The target is nucleoside 2-deoxyribosyltransferase from Desulfovibrio.

Target sequence: MLMFVGSHTRKLYICTSTRNLAAYRQIQEALVLSRFELQDWTRFLPKPGPDFDTRKNEDPHGAAFAYCSRALGSADMVVYIGPSGCDASAELGIAWAAGVPVWGVAGPDQRPGVMIKGCVTRWFPTVEALVDQLTRWRGW

Starting antibody Fv, numbered sequentially along each chain, with residues prefixed H: (heavy) or L: (light) and target residues left unprefixed: VH: EVQLEESGGGLVTPGGSLRLSCAASGYTIKDYSMSWVRQTPEKRLEWVAFITAYGHQTSYPDTVKGRFTISRDDAKNTLYLQMSSLQSEDTAMYYCTRNRYVAFAYWGRGTTLTVSS VL: QAVVTQESALTTSPGETVTLTCRSSTGAITDNDKPNWVQEKPDHLFTGLIGANNDRLAGVPVRFSGSLIGGKAALTITGAQTEDEAIYFCALFYNKHFVFGGGTKLTVL

Predicted structure:
Amino acid sequence: MLMFVGSHTRKLYICTSTRNLAAYRQIQEALVLSRFELQDWTRFLPKPGPDFDTRKNEDPHGAAFAYCSRALGSADMVVYIGPSGCDASAELGIAWAAGVPVWGVAGPDQRPGVMIKGCVTRWFPTVEALVDQLTRWRGW
Amino acid sequence: EVQLEESGGGLVTPGGSLRLSCAASGYTIKDYSMSWVRQTPEKRLEWVAFITAYGHQTSYPDTVKGRFTISRDDAKNTLYLQMSSLQSEDTAMYYCTRNRYVAFAYWGRGTTLTVSS
Amino acid sequence: QAVVTQESALTTSPGETVTLTCRSSTGAITDNDKPNWVQEKPDHLFTGLIGANNDRLAGVPVRFSGSLIGGKAALTITGAQTEDEAIYFCALFYNKHFVFGGGTKLTVL
């Protein structure tokens, strides 16, 4: 009945830019039967309509920030998908400070700086390789 | 354009086996979750199999668990449903679907399975 | 075993707003149940409409929207059209299993 109540559920947060939503969705697809419960911040994204303008829809009451910062602090794993902007870099800092492991895939032309590298625990060459390791992980 | 074409349906006797195929085009099946869903003669929809993107995990309802196996061949861009120990209640139109997350976004036209003595 | 219940039939007229509902025997539906909606037109033409988090799927007209209302999942058609006459199924994703409702036949007169 309560699918996400139990000692075996692990919380996952995907830290990435909205430009990488295709990769975000692929990870959702691949992990839907896994032990990982995705803390899905995309639910705060505006829903498209006739007059929709993504650049004008902000978080006016801090609900998305509060959700994301709490989700990062309580996550069992953070997945980083590059390239990313300032918000994802700040999120990596939150995860690092909370002691949360971060597994990452760099963007094809991305050269992460020292701060992003310092936050990422383990790098993978592809999203598929990262997900493969997550689905095999038995250590928790 | 996403297209799904089921084949392999037919008439079998109880206890028999059959394999359904679903040829996919317009996308790479490895990157998406896929399902088999059947519609009974009473027009009820029943989910019968699910495979995740990259193919690492599968799920089945108890009614078919142990008898049905979902699989895929990424090189042929084809999804399969191997069915065994077929029973009369397995009679239905079988649809291949491409999921978007958990939603049943795209559907084929279906292939009919009849289990009759 | 969750039982998902929908109205068996509803009637509306072109231009009107109609809401179809989906209820679970296990309790109030939340976003964690990942309600989603499928349309069946003659002859066995199935199309996904609304996905998890009420996401409208690609190519679906904006008059279709999903929501959670009073512990139920809801599909609202704002300004119904004659081509919307169809059977509408909801599905939940519960304990790694999918469960379909019985479907609602919508008539547009």

Every structure and binding effect described here was computed, not measured.

## Round 1: CDR-H3

As for H:arginine 100 to tyrosine with H:tyrosine 101 to leucine, the antibody ended up with better predicted binding than the start. H:Arg100 had placed a positive charge beside the target's Arg25, whereas tyrosine just grazed Arg25 and Glu29. H:Leu101 kept its backbone hydrogen bond to Glu29 and extended its packing from Gln28 to Arg25 and Glu29 along the same helix. Less repulsion and a closer fit may both have helped. The pair became the current lead.

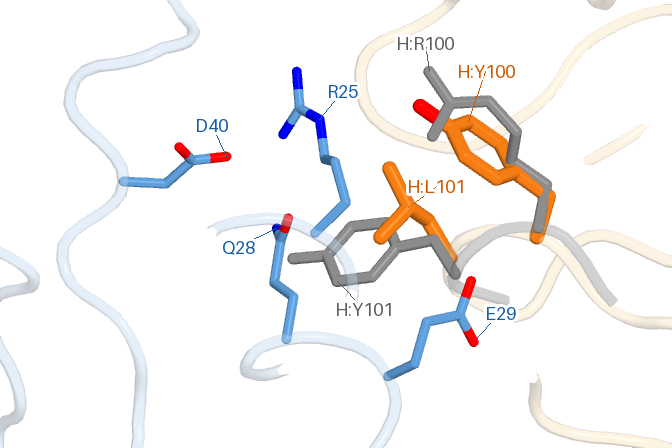
H:Arg100 to tyrosine and H:Tyr101 to leucine near Arg25, Gln28 and Glu29, with old side chains gray, new ones orange and target residues blue. Each close-up shows one of several predicted models, with close polar atoms joined by dashes; a bond that most other predictions lack is treated as absent in the text.

## Round 2: H:31 and H:52

Changing H:aspartate 31 to threonine and H:threonine 52 to tyrosine seemed to hurt predicted binding badly. H:Asp31 had only brushed Gln26, while H:Thr52 in CDR-H2 had rested against Ala30 and Leu33. The variant could not be placed reliably on the target, leaving no new contacts to interpret, and we dropped it.

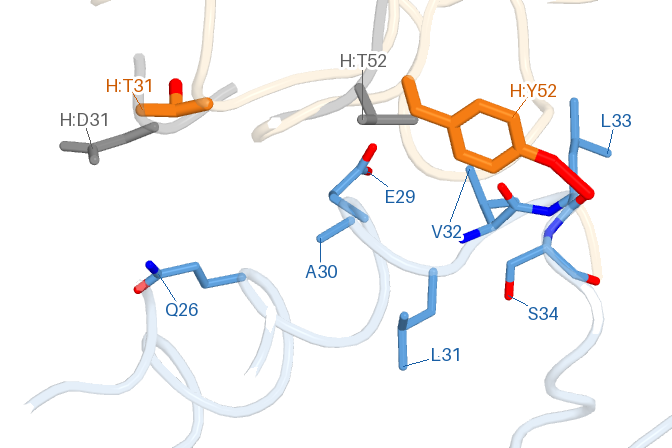
H:Asp31 to threonine and H:Thr52 to tyrosine, with Gln26, Ala30 and Leu33.

## Round 3: H:52

Next came H:threonine 52 to phenylalanine alone, which fell far short of the current lead in modelled binding. Again no trustworthy binding arrangement emerged. The space beside Ala30 and Leu33 probably could not hold a ring, which would also explain the previous round. Threonine stayed.

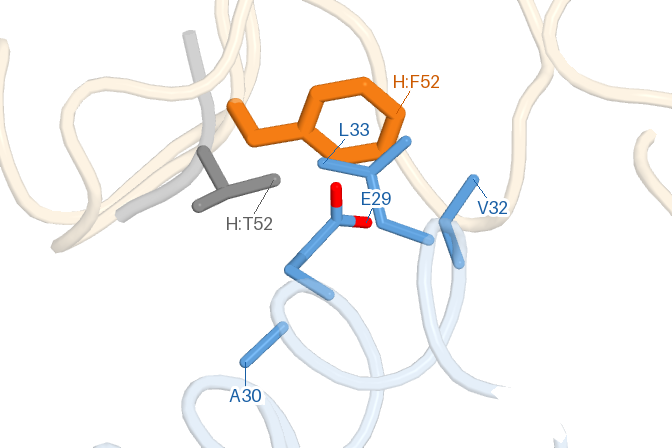
H:Thr52 to phenylalanine beside Ala30 and Leu33.

## Round 4: H:100 and L:53

Together, H:tyrosine 100 to tryptophan and L:asparagine 53 to tyrosine weakened predicted affinity. Tryptophan lay against Arg25, but L:Tyr53 gave up the asparagine's backbone hydrogen bond to Lys47 for glancing contacts. Packing against Val127, Glu128 and Val131 also thinned. Those losses may have outweighed the larger ring's gain, and we kept neither substitution.

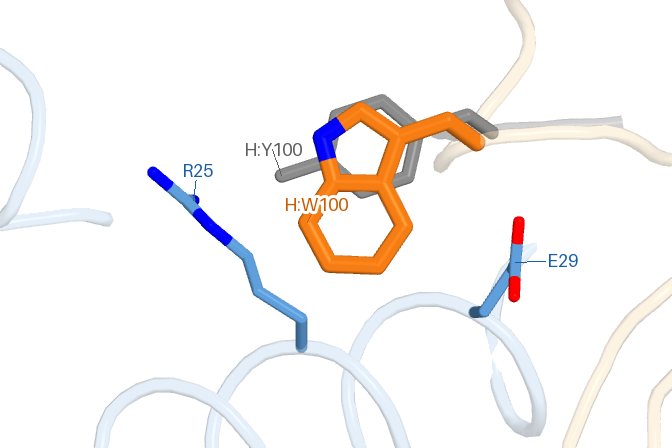
H:Tyr100 to tryptophan near Arg25 and Glu29.

## Round 5: H:101 and L:93

The predicted effect of H:leucine 101 to tyrosine with L:phenylalanine 93 to tyrosine was detrimental. Restoring H:Tyr101 traded packing on Arg25 and Glu29 for Val32. In CDR-L3, L:Tyr93 hydrogen-bonded to the Val32 backbone but no longer covered Leu33. A new polar bond apparently did not repay the lost packing, though we could not separate the two substitutions. The current lead stood.

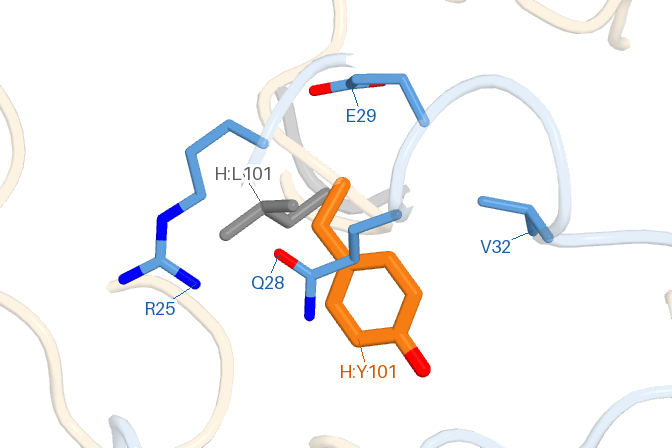
H:Leu101 to tyrosine among Arg25, Gln28, Glu29 and Val32.

## Round 6: H:55

The H:glycine 55 to threonine variant probably bound better, according to the prediction. Glycine had made no lasting contact. Threonine, offering both a hydroxyl and a methyl, hydrogen-bonded to the Ala30 backbone and packed against Ala30 and Thr135, touching two helices. Neighboring H:Tyr54 gained Gln26 and Glu29, although H:Lys30 lost its salt bridge to Glu128. Filling unused space likely helped, and this became the current lead.

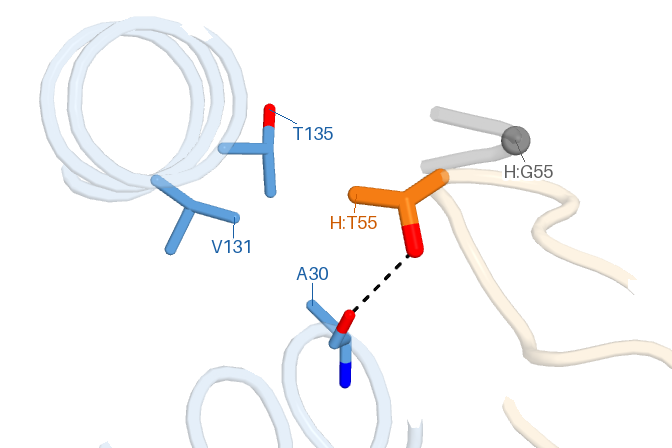
H:Gly55 to threonine near Ala30, Val131 and Thr135.

## Round 7: H:53 and L:32

With H:alanine 53 to leucine and L:asparagine 32 to lysine, we ended up with better predicted binding. Alanine had scarcely reached Glu29 and Ala30, while the longer leucine packed against both and Gln26. In CDR-L1, lysine turned a hydrogen bond with Glu37, on a target strand, into a salt bridge. H:Lys30 also recovered its bridge to Glu128. Either substitution could have driven the gain, and both joined the current lead.

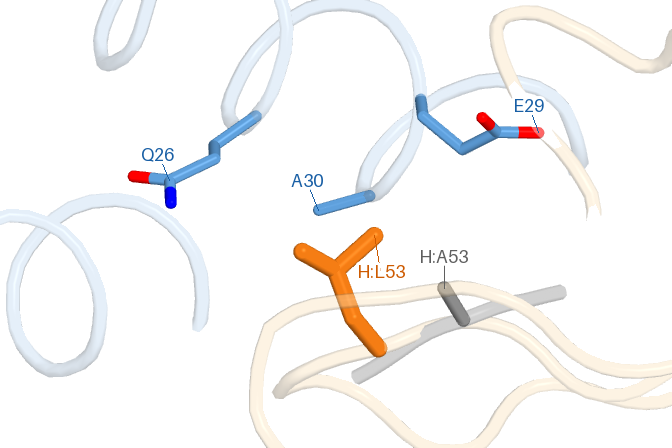
H:Ala53 to leucine beside Gln26, Glu29 and Ala30.

## Round 8: H:31 and H:54

The combination of H:aspartate 31 to tyrosine and H:tyrosine 54 to arginine seemed to do great harm to modelled binding. H:31 still only skimmed Gln26. H:Tyr54 had spanned two helices, contacting Gln26, Ala30, Glu128 and Val131. Arginine kept Glu128 and formed a salt bridge with Asp132, but abandoned the rest. Charge pairing was probably a poor exchange for that ring, and we discarded the pair.

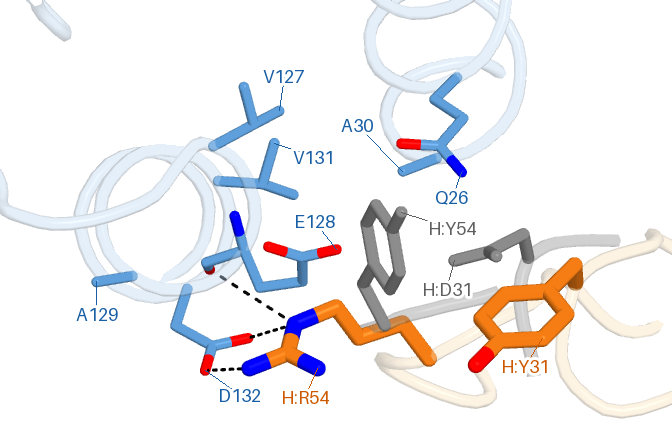
H:Asp31 to tyrosine and H:Tyr54 to arginine, with Gln26, Ala30, Glu128, Val131 and Asp132.

## Round 9: H:52 and L:34

An antibody carrying H:threonine 52 to valine and L:lysine 34 to tyrosine roughly matched the current lead in predicted binding. Valine, shaped much like threonine, preserved the packing on Leu33. L:34 remained peripheral, lightly touching Val32 and now Gln28. H:Tyr54 and H:Thr55 lost some contacts at no evident cost. We carried neither substitution forward.

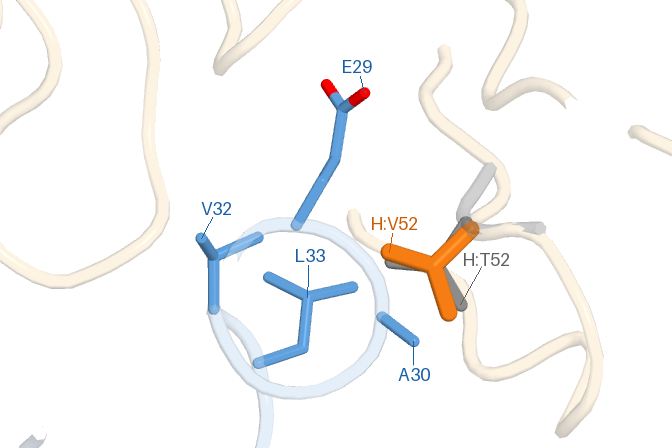
H:Thr52 to valine near Ala30 and Leu33.

## Round 10: H:102

H:valine 102 to methionine left predicted affinity essentially as it was. Methionine retained the backbone hydrogen bond to Glu29 and the packing on Val32, and also leaned on Glu29. However, H:Leu101 lost Gln28 and L:Phe93 lost Leu33, so gains and losses may have cancelled. Valine remained.

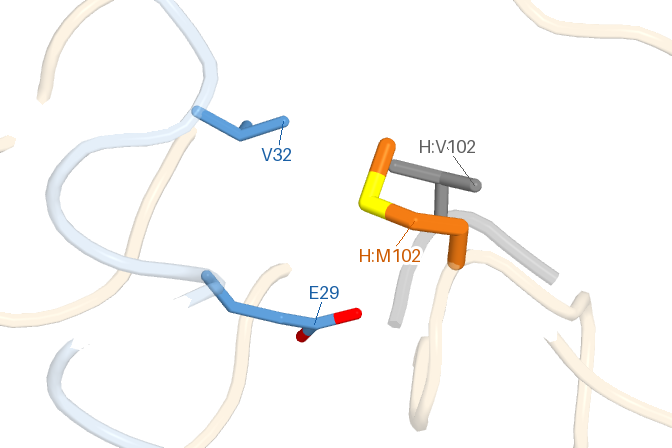
H:Val102 to methionine beside Glu29 and Val32.

## Round 11: H:52 and H:54

The computed effect of H:threonine 52 to valine with H:tyrosine 54 to phenylalanine was about neutral. Valine again sat on Leu33. Lacking a hydroxyl, H:Phe54 lost the hydrogen bond to Gln26, yet kept all the ring's packing and added Val127. That suggested the ring mattered more than its hydroxyl. The current lead was unchanged.

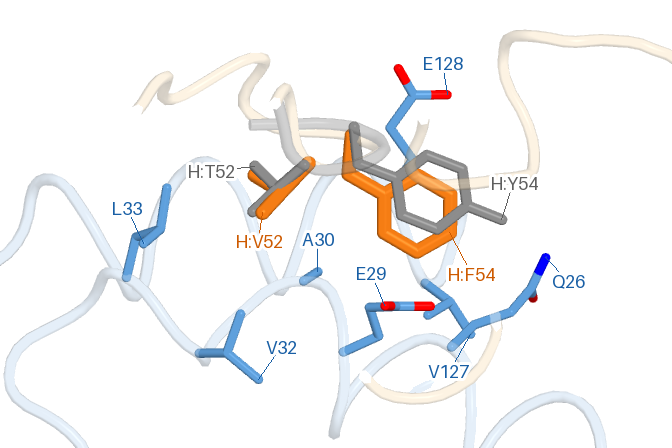
H:Thr52 to valine and H:Tyr54 to phenylalanine, with Gln26, Ala30, Leu33, Val127 and Glu128.

## Round 12: H:31 and L:95

The variant with H:aspartate 31 to leucine and L:asparagine 95 to aspartate was expected to bind about equally well. H:31 hardly met Gln26 in either form, and L:95 never held a stable contact. Both likely lay too far out for their charge to matter, and we adopted neither.

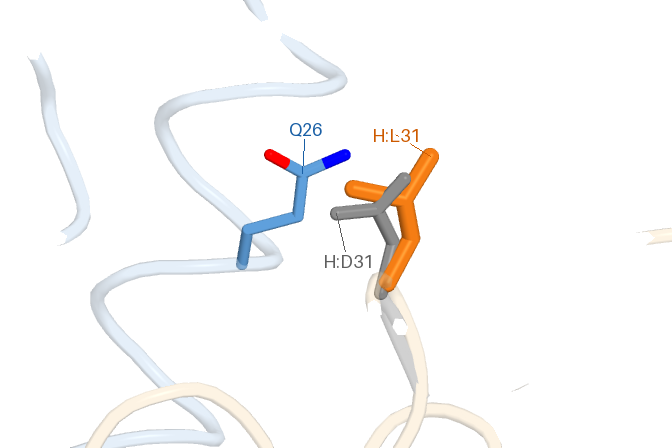
H:Asp31 to leucine near Gln26.

## Round 13: H:53 and L:93

As for H:leucine 53 to tyrosine with L:phenylalanine 93 to leucine, predicted binding ended up far worse. H:Tyr53 held Gln26 and Ala30 but lost Glu29, and the bridge from H:Lys30 to Glu128 disappeared. The smaller L:Leu93 let go of Leu33 and barely reached Val32. One side chain may have been too bulky and the other too short. We set both aside.

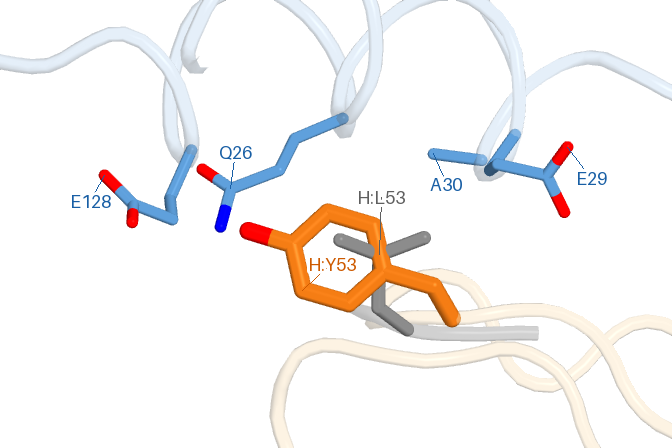
H:Leu53 to tyrosine among Gln26, Glu29, Ala30 and Glu128.

## Round 14: H:52

On its own, H:threonine 52 to valine seemed to do nothing appreciable to predicted binding. Packing on Leu33 persisted, while H:Thr55 lost its hydrogen bond to Ala30, suggesting that bond was dispensable. Size appeared to matter more than polarity at H:52. We retained threonine.

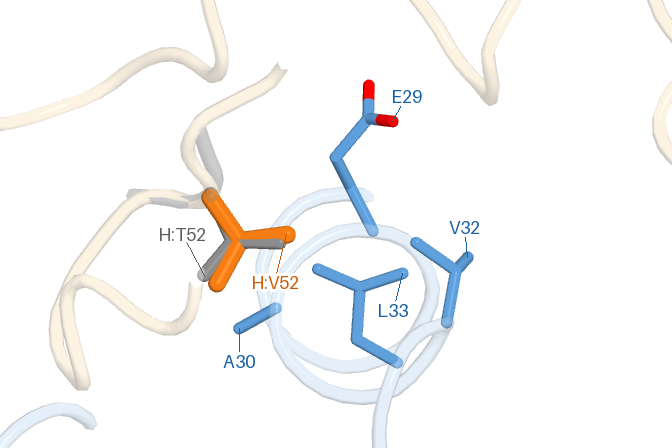
H:Thr52 to valine with Glu29, Ala30, Val32 and Leu33.

## Round 15: H:99 and L:55

The antibody bearing H:asparagine 99 to leucine and L:aspartate 55 to lysine greatly underperformed the current lead in modelled binding. H:99 made only faint contact with Glu29 either way, but CDR-H3 lost packing on Arg25, Gln28 and Val32. In CDR-L2, the charge reversal broke the salt bridge to Lys47, leaving L:Lys55 just brushing Pro48. Like-charge repulsion and a disturbed CDR-H3 were both plausible causes. Neither substitution was kept.

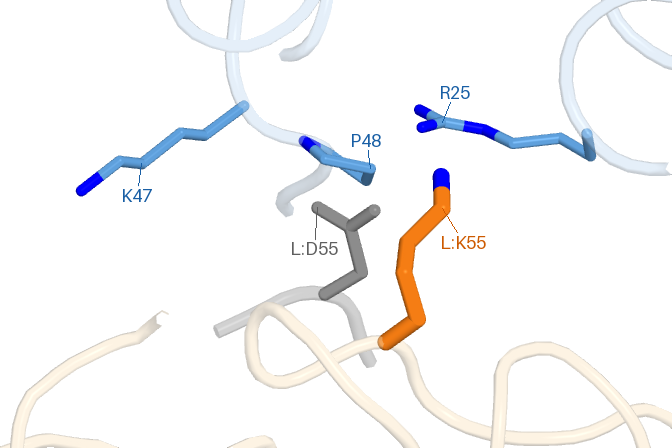
L:Asp55 to lysine near Lys47 and Pro48.

## What the predictions favored

The overall best design came from round 7 and carried H:Leu53, H:Thr55, H:Tyr100, H:Leu101 and L:Lys32. It was predicted to bind far better than the start, with a confidently modelled interface.

Its sequence: VH: EVQLEESGGGLVTPGGSLRLSCAASGYTIKDYSMSWVRQTPEKRLEWVAFITLYTHQTSYPDTVKGRFTISRDDAKNTLYLQMSSLQSEDTAMYYCTRNYLVAFAYWGRGTTLTVSS VL: QAVVTQESALTTSPGETVTLTCRSSTGAITDKDKPNWVQEKPDHLFTGLIGANNDRLAGVPVRFSGSLIGGKAALTITGAQTEDEAIYFCALFYNKHFVFGGGTKLTVL

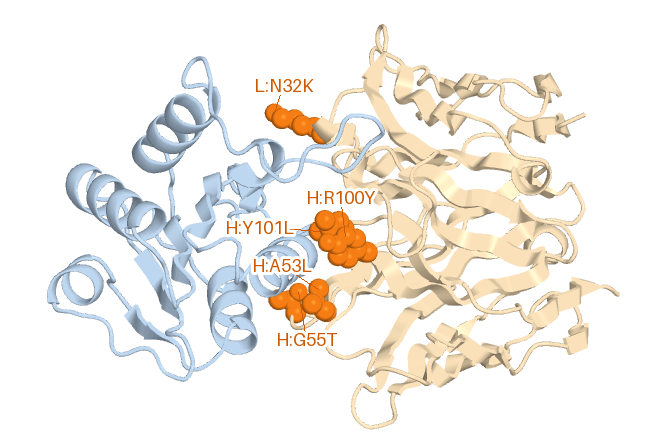
The whole final complex, with the target pale blue, the antibody pale orange and side chains that differ from the start as orange spheres.

The predictions favored close packing along the helix from Arg25 to Ala30. That meant an uncharged residue at H:100, leucines at H:53 and H:101, and backbone hydrogen bonds from H:101 and H:102 to Glu29. An aromatic ring at H:54 and threonine at H:55 linked this surface to the helix bearing Val131 and Thr135.

The Val32 and Leu33 loop suited nonpolar cover from H:Phe50, H:Val102 and L:Phe93, with a compact threonine or valine at H:52. Around the edges, the models favored opposite charges, pairing L:Lys32 with Glu37, L:Asp55 with Lys47 and H:Lys30 with Glu128.

The clearest thing to avoid was a ring at H:52. With less certainty, since these substitutions came in pairs, the predictions also argued against tyrosine at H:53, arginine at H:54, replacing L:Phe93 or L:Asn53, and positive charge facing Arg25 or Lys47.